# Side-chain replacements in a minibinder for a tail completion protein

The target is a tail completion protein, or possibly one domain of it: MNYQSIRAKLEAPLLTTYNSQIPQIPVYFDNVTAVPPDPPKEYVRVNITFGLTTEPTLDGSLDYARGALIVRCFAPKGSGPARCQQMIALAKQVIDILNSTRKTSNSTYVRVGQITGPSFQAPENFPHFVGRIDASWQASAK

The starting minibinder is: SMSEEERYKKAMLRAARIIVKAEDIDEELLKEIEKAIEEKKLKNFSALLKLLKEILDIIDEHN

This is the structural model for those sequences.
């Protein structure tokens, strides 16, 4: 199971989507120290959790891994809650694409499926509206 | 300043290189993908998303 490949296939589409926006929306992934911008500007955090990886069967080698893709969108309170909703909608479009990719019999195949959310928060002591969407991912490899 | 289409192409090239490097795929496939990106008319975000799906499909089929 190539975990770097799984991570790249989940993260690069999100990076492309937000980096192509005007103005560009920064994306922060796991293990990247991110300082929220000052003054507040929009940004996205993406986290990938890795769950259980099951070993292949006795007669064949099929690795199966599962986890969650977590997208959090931060929009400045001065820009209104609708902007945070727009940022979440971009993540949803990427998730739908990842869920629509063609399955292959070759090496690592990654699919995104069940969605939880979106949910929205406006913490009192934080200068952003925060939107969150979670999606399950699953990967199989020979 | 950079045009919207130029931004789309740069973002797509970056994503393709990230995935290809993680998959340890040969440079011939990367060149093919880069050519496909450069030849596309990326007039709007919908076109960007369609190209993204095409690239992911190419990579998955190659692997």
């Amino acid at each position: 199971m190539n975990y770097q490949s799984i991570r790249a296939k989940l993260e690069a589409p999100l990076l492309t989507t937000y980096n192509s926006q005007i103005p560009q929306i920064p994306v922060y992934f796991d293990n990247v120290t991110a300082v929220p911008p000052d003054p507040p500007k929009e940004y996205v955090r993406v986290n990938i959790t890795f769950g259980l990886t099951t070993e292949p069967t006795l007669d064949g080698s099929l690795d199966y891994a599962r986890g969650a893709l977590i997208v959090r969108c931060f929009a400045p309170k001065g820009s209104g809650p609708a902007r945070c909703q727009q940022m979440i909608a971009l993540a949803k479009q990427v998730i739908d694409i990842l869920n629509s990719t063609r399955k292959t019999s070759n090496s690592t195949y990654v699919r995104v499926g069940q969605i939880t959310g979106p949910s929205f928060q406006a913490p009192e002591n934080f200068p952003h509206f925060v939107g969150r969407i979670d999606a399950s991912w699953q990967a199989s490899a020979k | 300043s950079m045009s919207e289409e130029e931004r789309y192409k740069k973002a797509m090239l970056r994503a393709a290189r990230i995935i290809v490097k993680a998959e340890d795929i040969d440079e011939e496939l990367l060149k093919e993908i880069e050519k496909a990106i450069e030849e596309k008319k990326l007039k709007n975000f919908s076109a960007l998303l369609k190209l993204l799906k095409e690239i992911l499909d190419i990579i998955d089929e190659h692997n």

All structures and binding outcomes here are computed predictions, not measurements.

## Candidate 1

The outcome of A to R at position 11 and L to M at position 49 is a large predicted loss of binding. In the baseline, the best design so far, A11 in the binder's first helix nestles against target T16 and S20, while L49 in its third helix touches target Q93 and I97. The variant has no reliable placement. Arginine may be too long for that spot, but either replacement could be responsible.

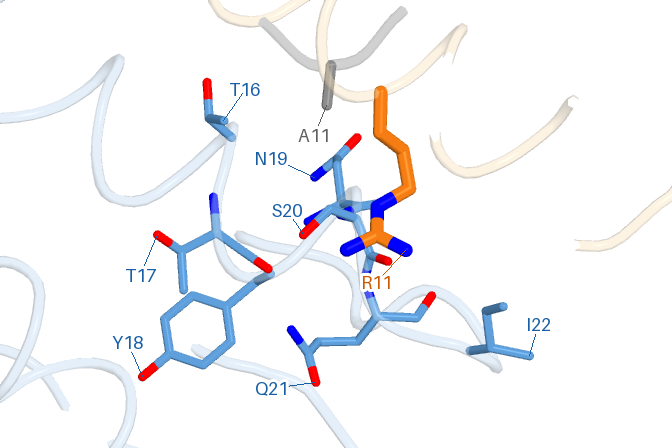
A to R at position 11, overlaid on the baseline pose near target T16 and S20, with the old side chain gray, the new one orange and target residues blue. In every panel, a dashed line is a polar contact in that particular model; the text goes by what most predictions agree on, which may be fewer bonds.

## Candidate 2

With D to N at position 60, predicted binding goes up. D60, late in the third helix, forms a salt bridge with target K9. Neutral N60 hydrogen-bonds to K9 instead, touches target T104 and adds backbone hydrogen bonds with T104 and S107. Binder D57 also picks up target R102. Closer engagement of this loop seems to outweigh the lost charge pair, and N60 joins the baseline.

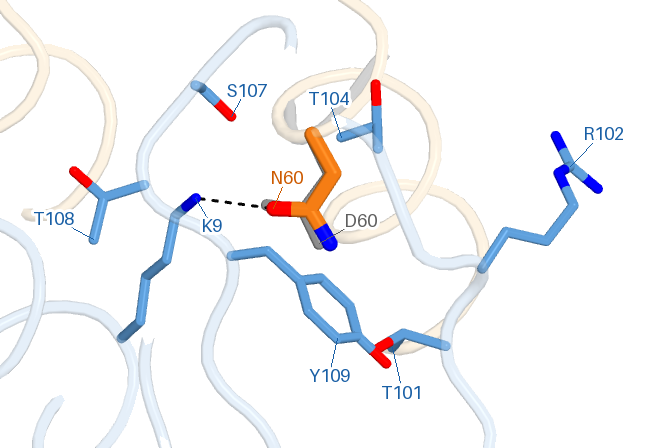
D to N at position 60, with target K9, R102, T104 and S107.

## Candidate 3

Replacing A with T at position 22 and E with Q at position 23 sharply reduces predicted affinity. Binder A22 makes backbone hydrogen bonds with target N2 and S5, and E23 bonds to S5 and pairs with K9. The variant finds no dependable pose. Threonine suits helices less well and glutamine cannot form the salt bridge, so both are suspects.

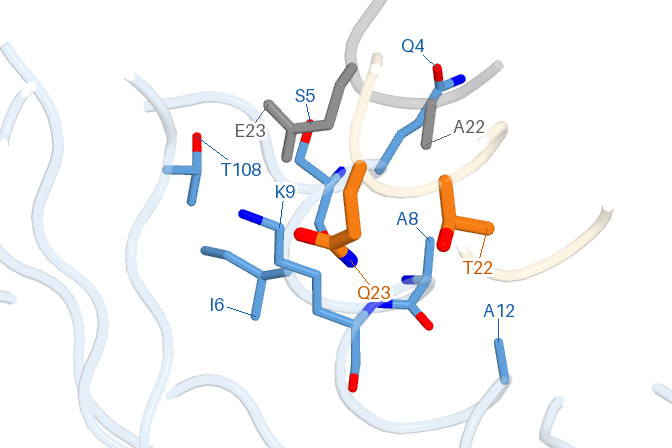
A to T at position 22 and E to Q at position 23, overlaid on the baseline pose beside target S5 and K9.

## Candidate 4

The outcome of L to Q at position 48 and E to S at position 61 is a predicted gain in binding. Both are in the third helix. Position 48 gives up its contact with target T16, and position 61 trades a salt bridge with target R102 for a hydrogen bond. Those changes hardly explain a gain, though new hydrogen bonds from binder R7 to target N19 and binder E23 to target S107 may help. Both replacements carry forward.

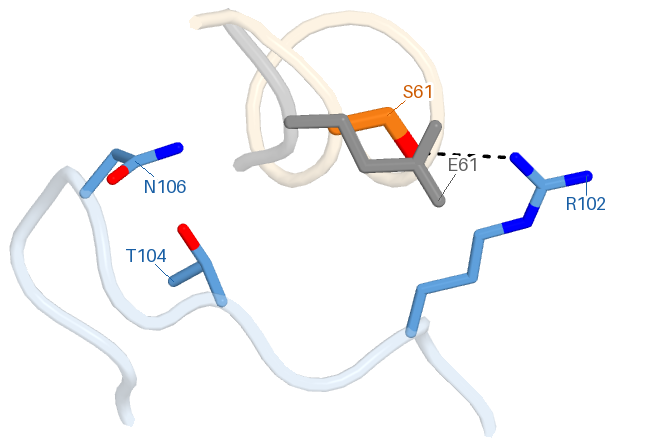
E to S at position 61, with target R102, T104 and N106.

## Candidate 5

With Y to L at position 8 and I to Y at position 59, predicted binding drops steeply. Binder Y8 lies against target T16 and S20, whereas I59 only grazes target S107. No convincing complex emerges. Losing the broad ring at position 8 is a plausible cause, but so is the extra bulk at 59.

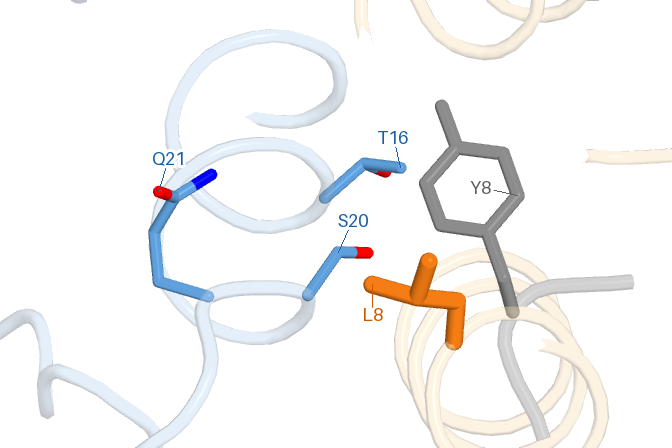
Y to L at position 8, with target T16, S20 and Q21.

## Candidate 6

Replacing L with Y at position 52 and I with M at position 59 greatly reduces modelled affinity, leaving the binder's placement uncertain. Binder L52 fits against target P13 and I97, a nonpolar patch spanning two helices. Tyrosine may be too large for it, although the change at the peripheral position 59 cannot be cleared.

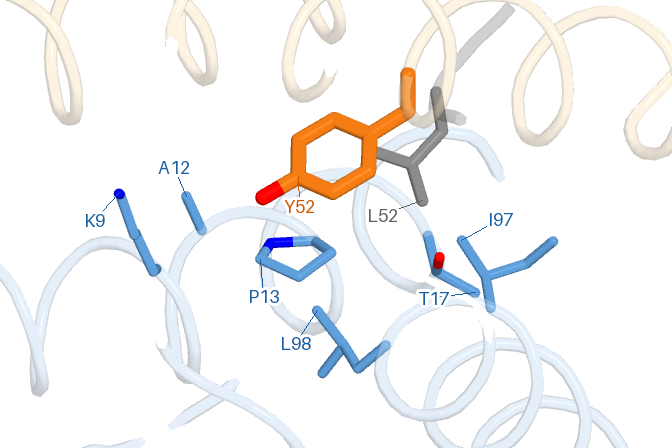
L to Y at position 52, with target P13 and I97.

## Candidate 7

The outcome of A to G at position 22 is a large predicted loss of binding, with no trustworthy pose. Glycine could in principle keep the backbone hydrogen bonds with target N2 and S5, but its flexibility probably loosens this end of the first helix. That would also fit the earlier result with threonine, another poorer helix former.

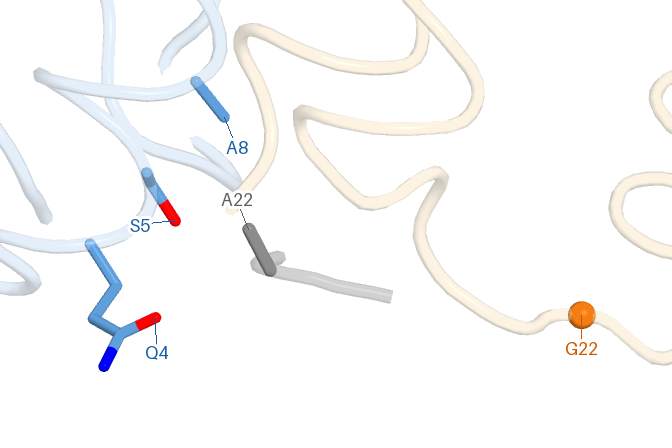
A to G at position 22, overlaid on the baseline pose near target Q4, S5 and A8.

## Candidate 8

With L to H at position 49 and D to R at position 57, predicted binding falls a long way. Binder L49 covers target Q93 and I97, and D57 rests on target R102 and hydrogen-bonds to its backbone. The variant cannot be placed reliably. A polar ring beside isoleucine and one arginine beside another could each be unfavorable.

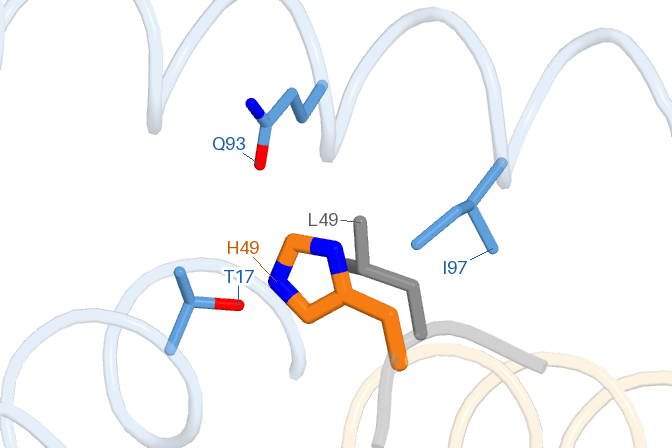
L to H at position 49, with target T17, Q93 and I97.

## Candidate 9

Replacing I with V at position 19 reduces predicted affinity. From the first helix, I19 reaches target A8, K9 and A12. Valine, one carbon smaller, keeps A8 and K9 but misses A12, and binder E23 and N60 lose contacts with the target's S107 and T104, respectively. The extra reach of isoleucine apparently helps seat the helix.

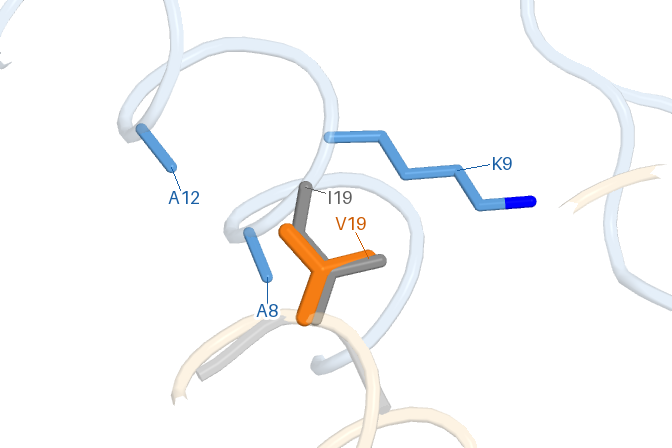
I to V at position 19, with target A8, K9 and A12.

## Candidate 10

The outcome of A to N at position 11 and M to L at position 12 is a large predicted gain in binding. A11 merely touches target T16. N11 keeps that contact, adds a backbone hydrogen bond with T16, and bonds to target S20 and the backbone of N19. L12 touches T16 just as methionine does. Nearby, binder R14 engages target L15 and N19, and binder I18 reaches target A8.

A short amide seems well suited to this polar stretch of helix, although the two replacements are not tested separately. Both enter the baseline.

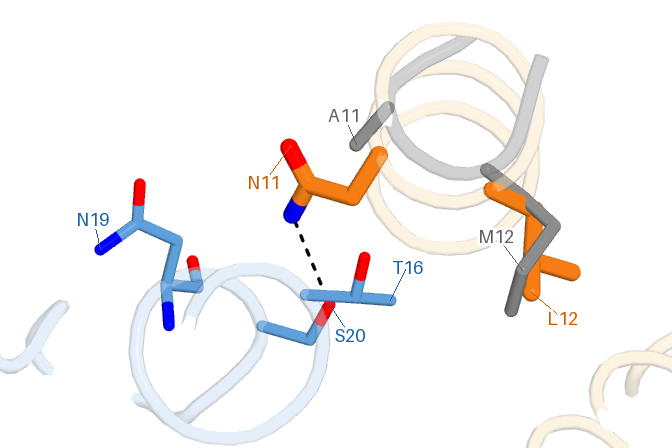
A to N at position 11 and M to L at position 12, with target T16, N19 and S20.

## Candidate 11

With R to G at position 7 and L to P at position 12, predicted binding goes down heavily. Binder R7 and L12 touch target S20 and T16, respectively, and the variant has no settled pose. Glycine loosens helices and proline interrupts their hydrogen bonding, so the first helix itself may be compromised.

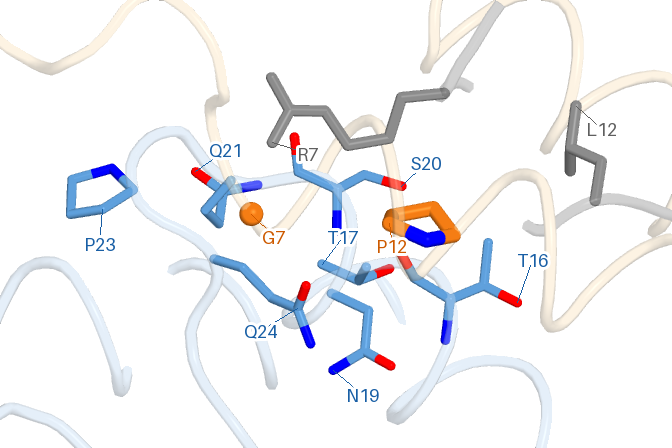
R to G at position 7 and L to P at position 12, overlaid on the baseline pose near target T16 and S20.

## Candidate 12

Replacing L with I at position 52 strongly reduces predicted affinity. Leucine touches target P13 and I97, while isoleucine keeps only P13. Some new contacts appear elsewhere, but binder N11 loses its backbone bond with target T16, and binder R14 and I18 slip off target L15 and A8. The two side chains are the same size, so shape is the likely issue: isoleucine branches closer to the backbone.

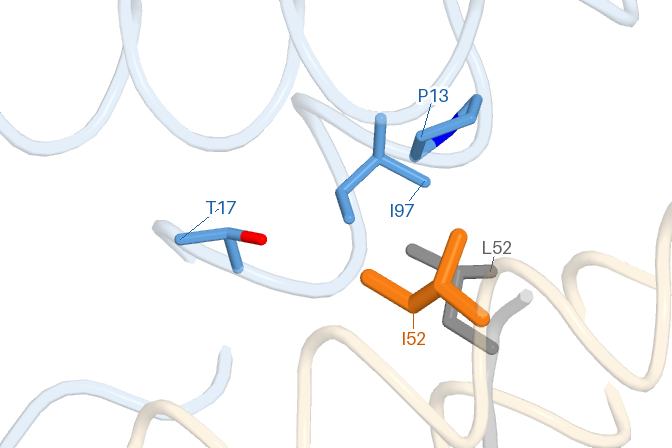
L to I at position 52, with target P13, T17 and I97.

## Candidate 13

The outcome of A to F at position 15 and D to Q at position 57 is no real change in predicted binding. Binder A15 touches target A12, and phenylalanine extends to P13 and T16 as well. Q57 keeps the bond to the backbone of target R102 but leans on T101 instead. Binder N11 and L12 lose their hold on T16, so gains and losses may cancel. The baseline stays.

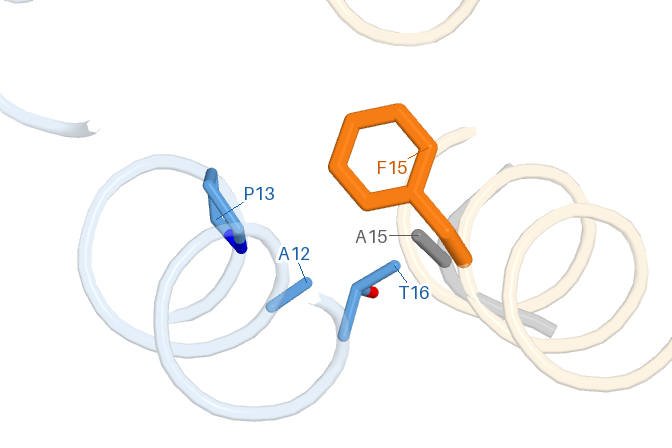
A to F at position 15, with target A12, P13 and T16.

## Candidate 14

With R to I at position 7 and Q to L at position 48, predicted binding stays put. Position 7 moves from target S20 to the nonpolar I22 in the adjoining loop. Binder Q48, which hydrogen-bonds to S20 in the current baseline, becomes a leucine that just brushes target T16 and S20. That bond appears dispensable, and neither replacement is kept.

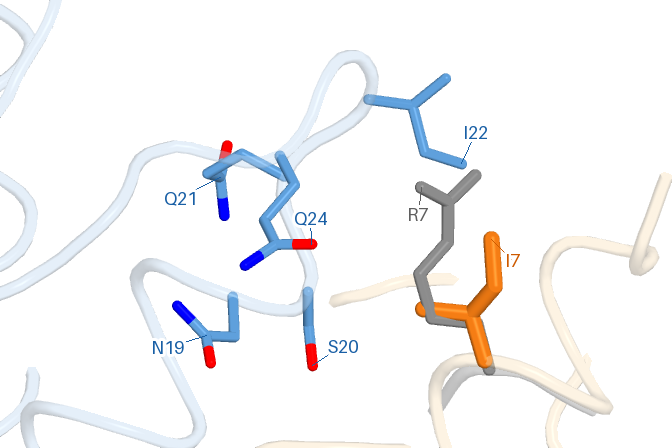
R to I at position 7, with target S20 and I22.

## Candidate 15

Replacing Q with E at position 48 and L with G at position 52 greatly reduces computed affinity. Binder E48 loses target S20 and only skims Q93, while G52 leaves target P13 and I97 without a steady partner. Binder E23 also lets go of target S5. Given the isoleucine result, the missing leucine is the likelier cause, though the new charge may contribute.

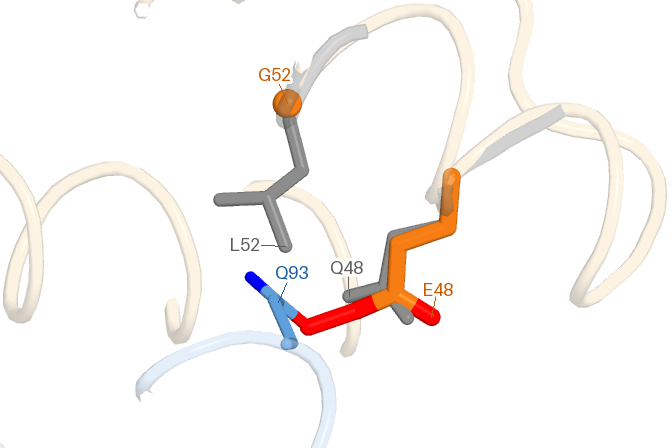
Q to E at position 48 and L to G at position 52 near target Q93, with the old binder overlaid on the new pose.

## Candidate 16

The outcome of R to I at position 7 and E to D at position 23 is essentially unchanged predicted binding. Binder I7 touches target I22 as well as S20. The shorter D23 loses glutamate's snug contact with target S5 and K9 but keeps the hydrogen bond and salt bridge, suggesting that the acidic group matters more than its reach. The baseline is retained.

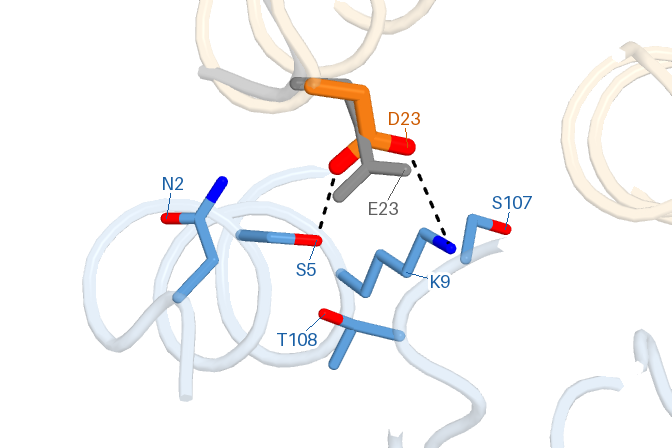
E to D at position 23, with target S5 and K9.

## Candidate 17

With R to K at position 14 and L to Y at position 49, predicted binding goes far down. Binder R14 lies on target L15 and hydrogen-bonds to N19, and lysine holds neither. Y49 keeps target Q93 and I97 and even adds a hydrogen bond to Q93, but binder I18 loses target A8 and A12, and binder F45 loses target T17. The missing arginine or a shift forced by the larger ring could be responsible.

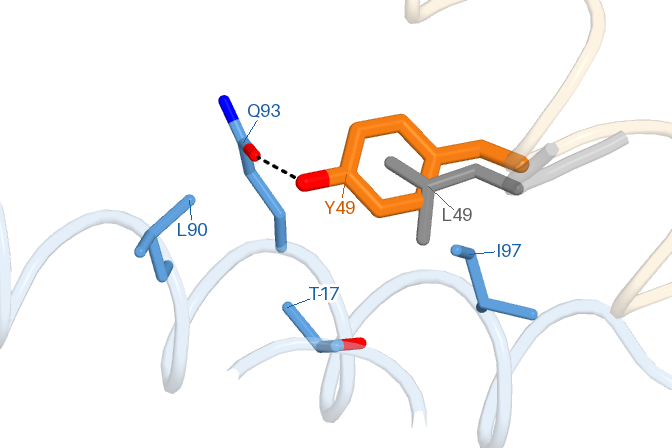
L to Y at position 49, with target T17, L90, Q93 and I97.

## Candidate 18

Replacing R with M at position 7 and F with Y at position 45 is about neutral for predicted affinity. Binder M7 adds target I22 to the S20 contact. Y45 keeps the ring against target T17 and L90 and hydrogen-bonds to T17, while binder L12 loses target T16. An extra hydrogen bond need not bring a net gain, and the baseline is unchanged.

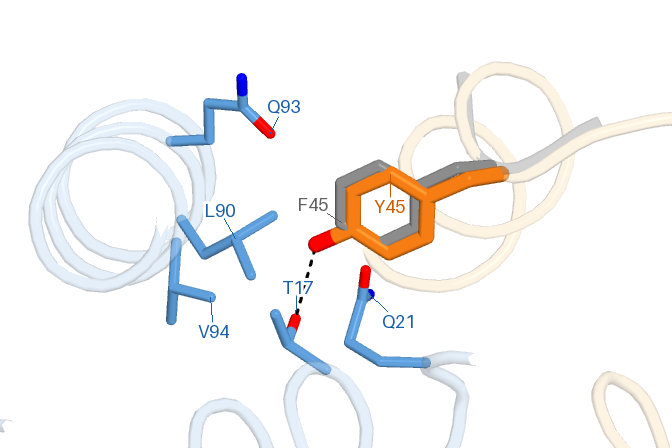
F to Y at position 45, with target T17 and L90.

## The best design

Candidate 10 is the best overall, with N11, L12, Q48, N60 and S61. Its modelled interface is well defined, and it is predicted to bind far better than the starting design.

Its sequence is: SMSEEERYKKNLLRAARIIVKAEDIDEELLKEIEKAIEEKKLKNFSAQLKLLKEILDIINSHN

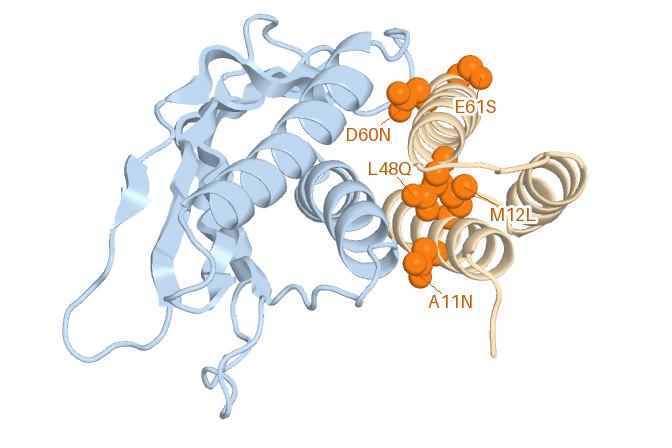
The final complex, with the target pale blue, the binder pale orange and side chains that differ from the start as orange spheres.

## What the target wants

Along the binder's first helix, the predictions favor a short amide at position 11, paired with L12, to meet target T16, N19 and S20. They favor isoleucine over valine at 19 against target A8, K9 and A12, and alanine over glycine at 22. Paired replacements more tentatively support keeping Y8, R14 and an acid at 23 for target S5 and K9.

On the third helix, they favor leucine at 52 against target P13 and I97, and asparagine at 60 between target K9 and the T104 loop. Either F or Y suits position 45. Leucine is the safest choice at 49, though every alternative there comes with a second replacement.

Positions 7, 15 and 48 allow some variety without a predicted gain. The things to avoid are glycine or proline in the contacting helices, shortening I19, reshaping L52 and, less certainly, arginine at 11 or 57.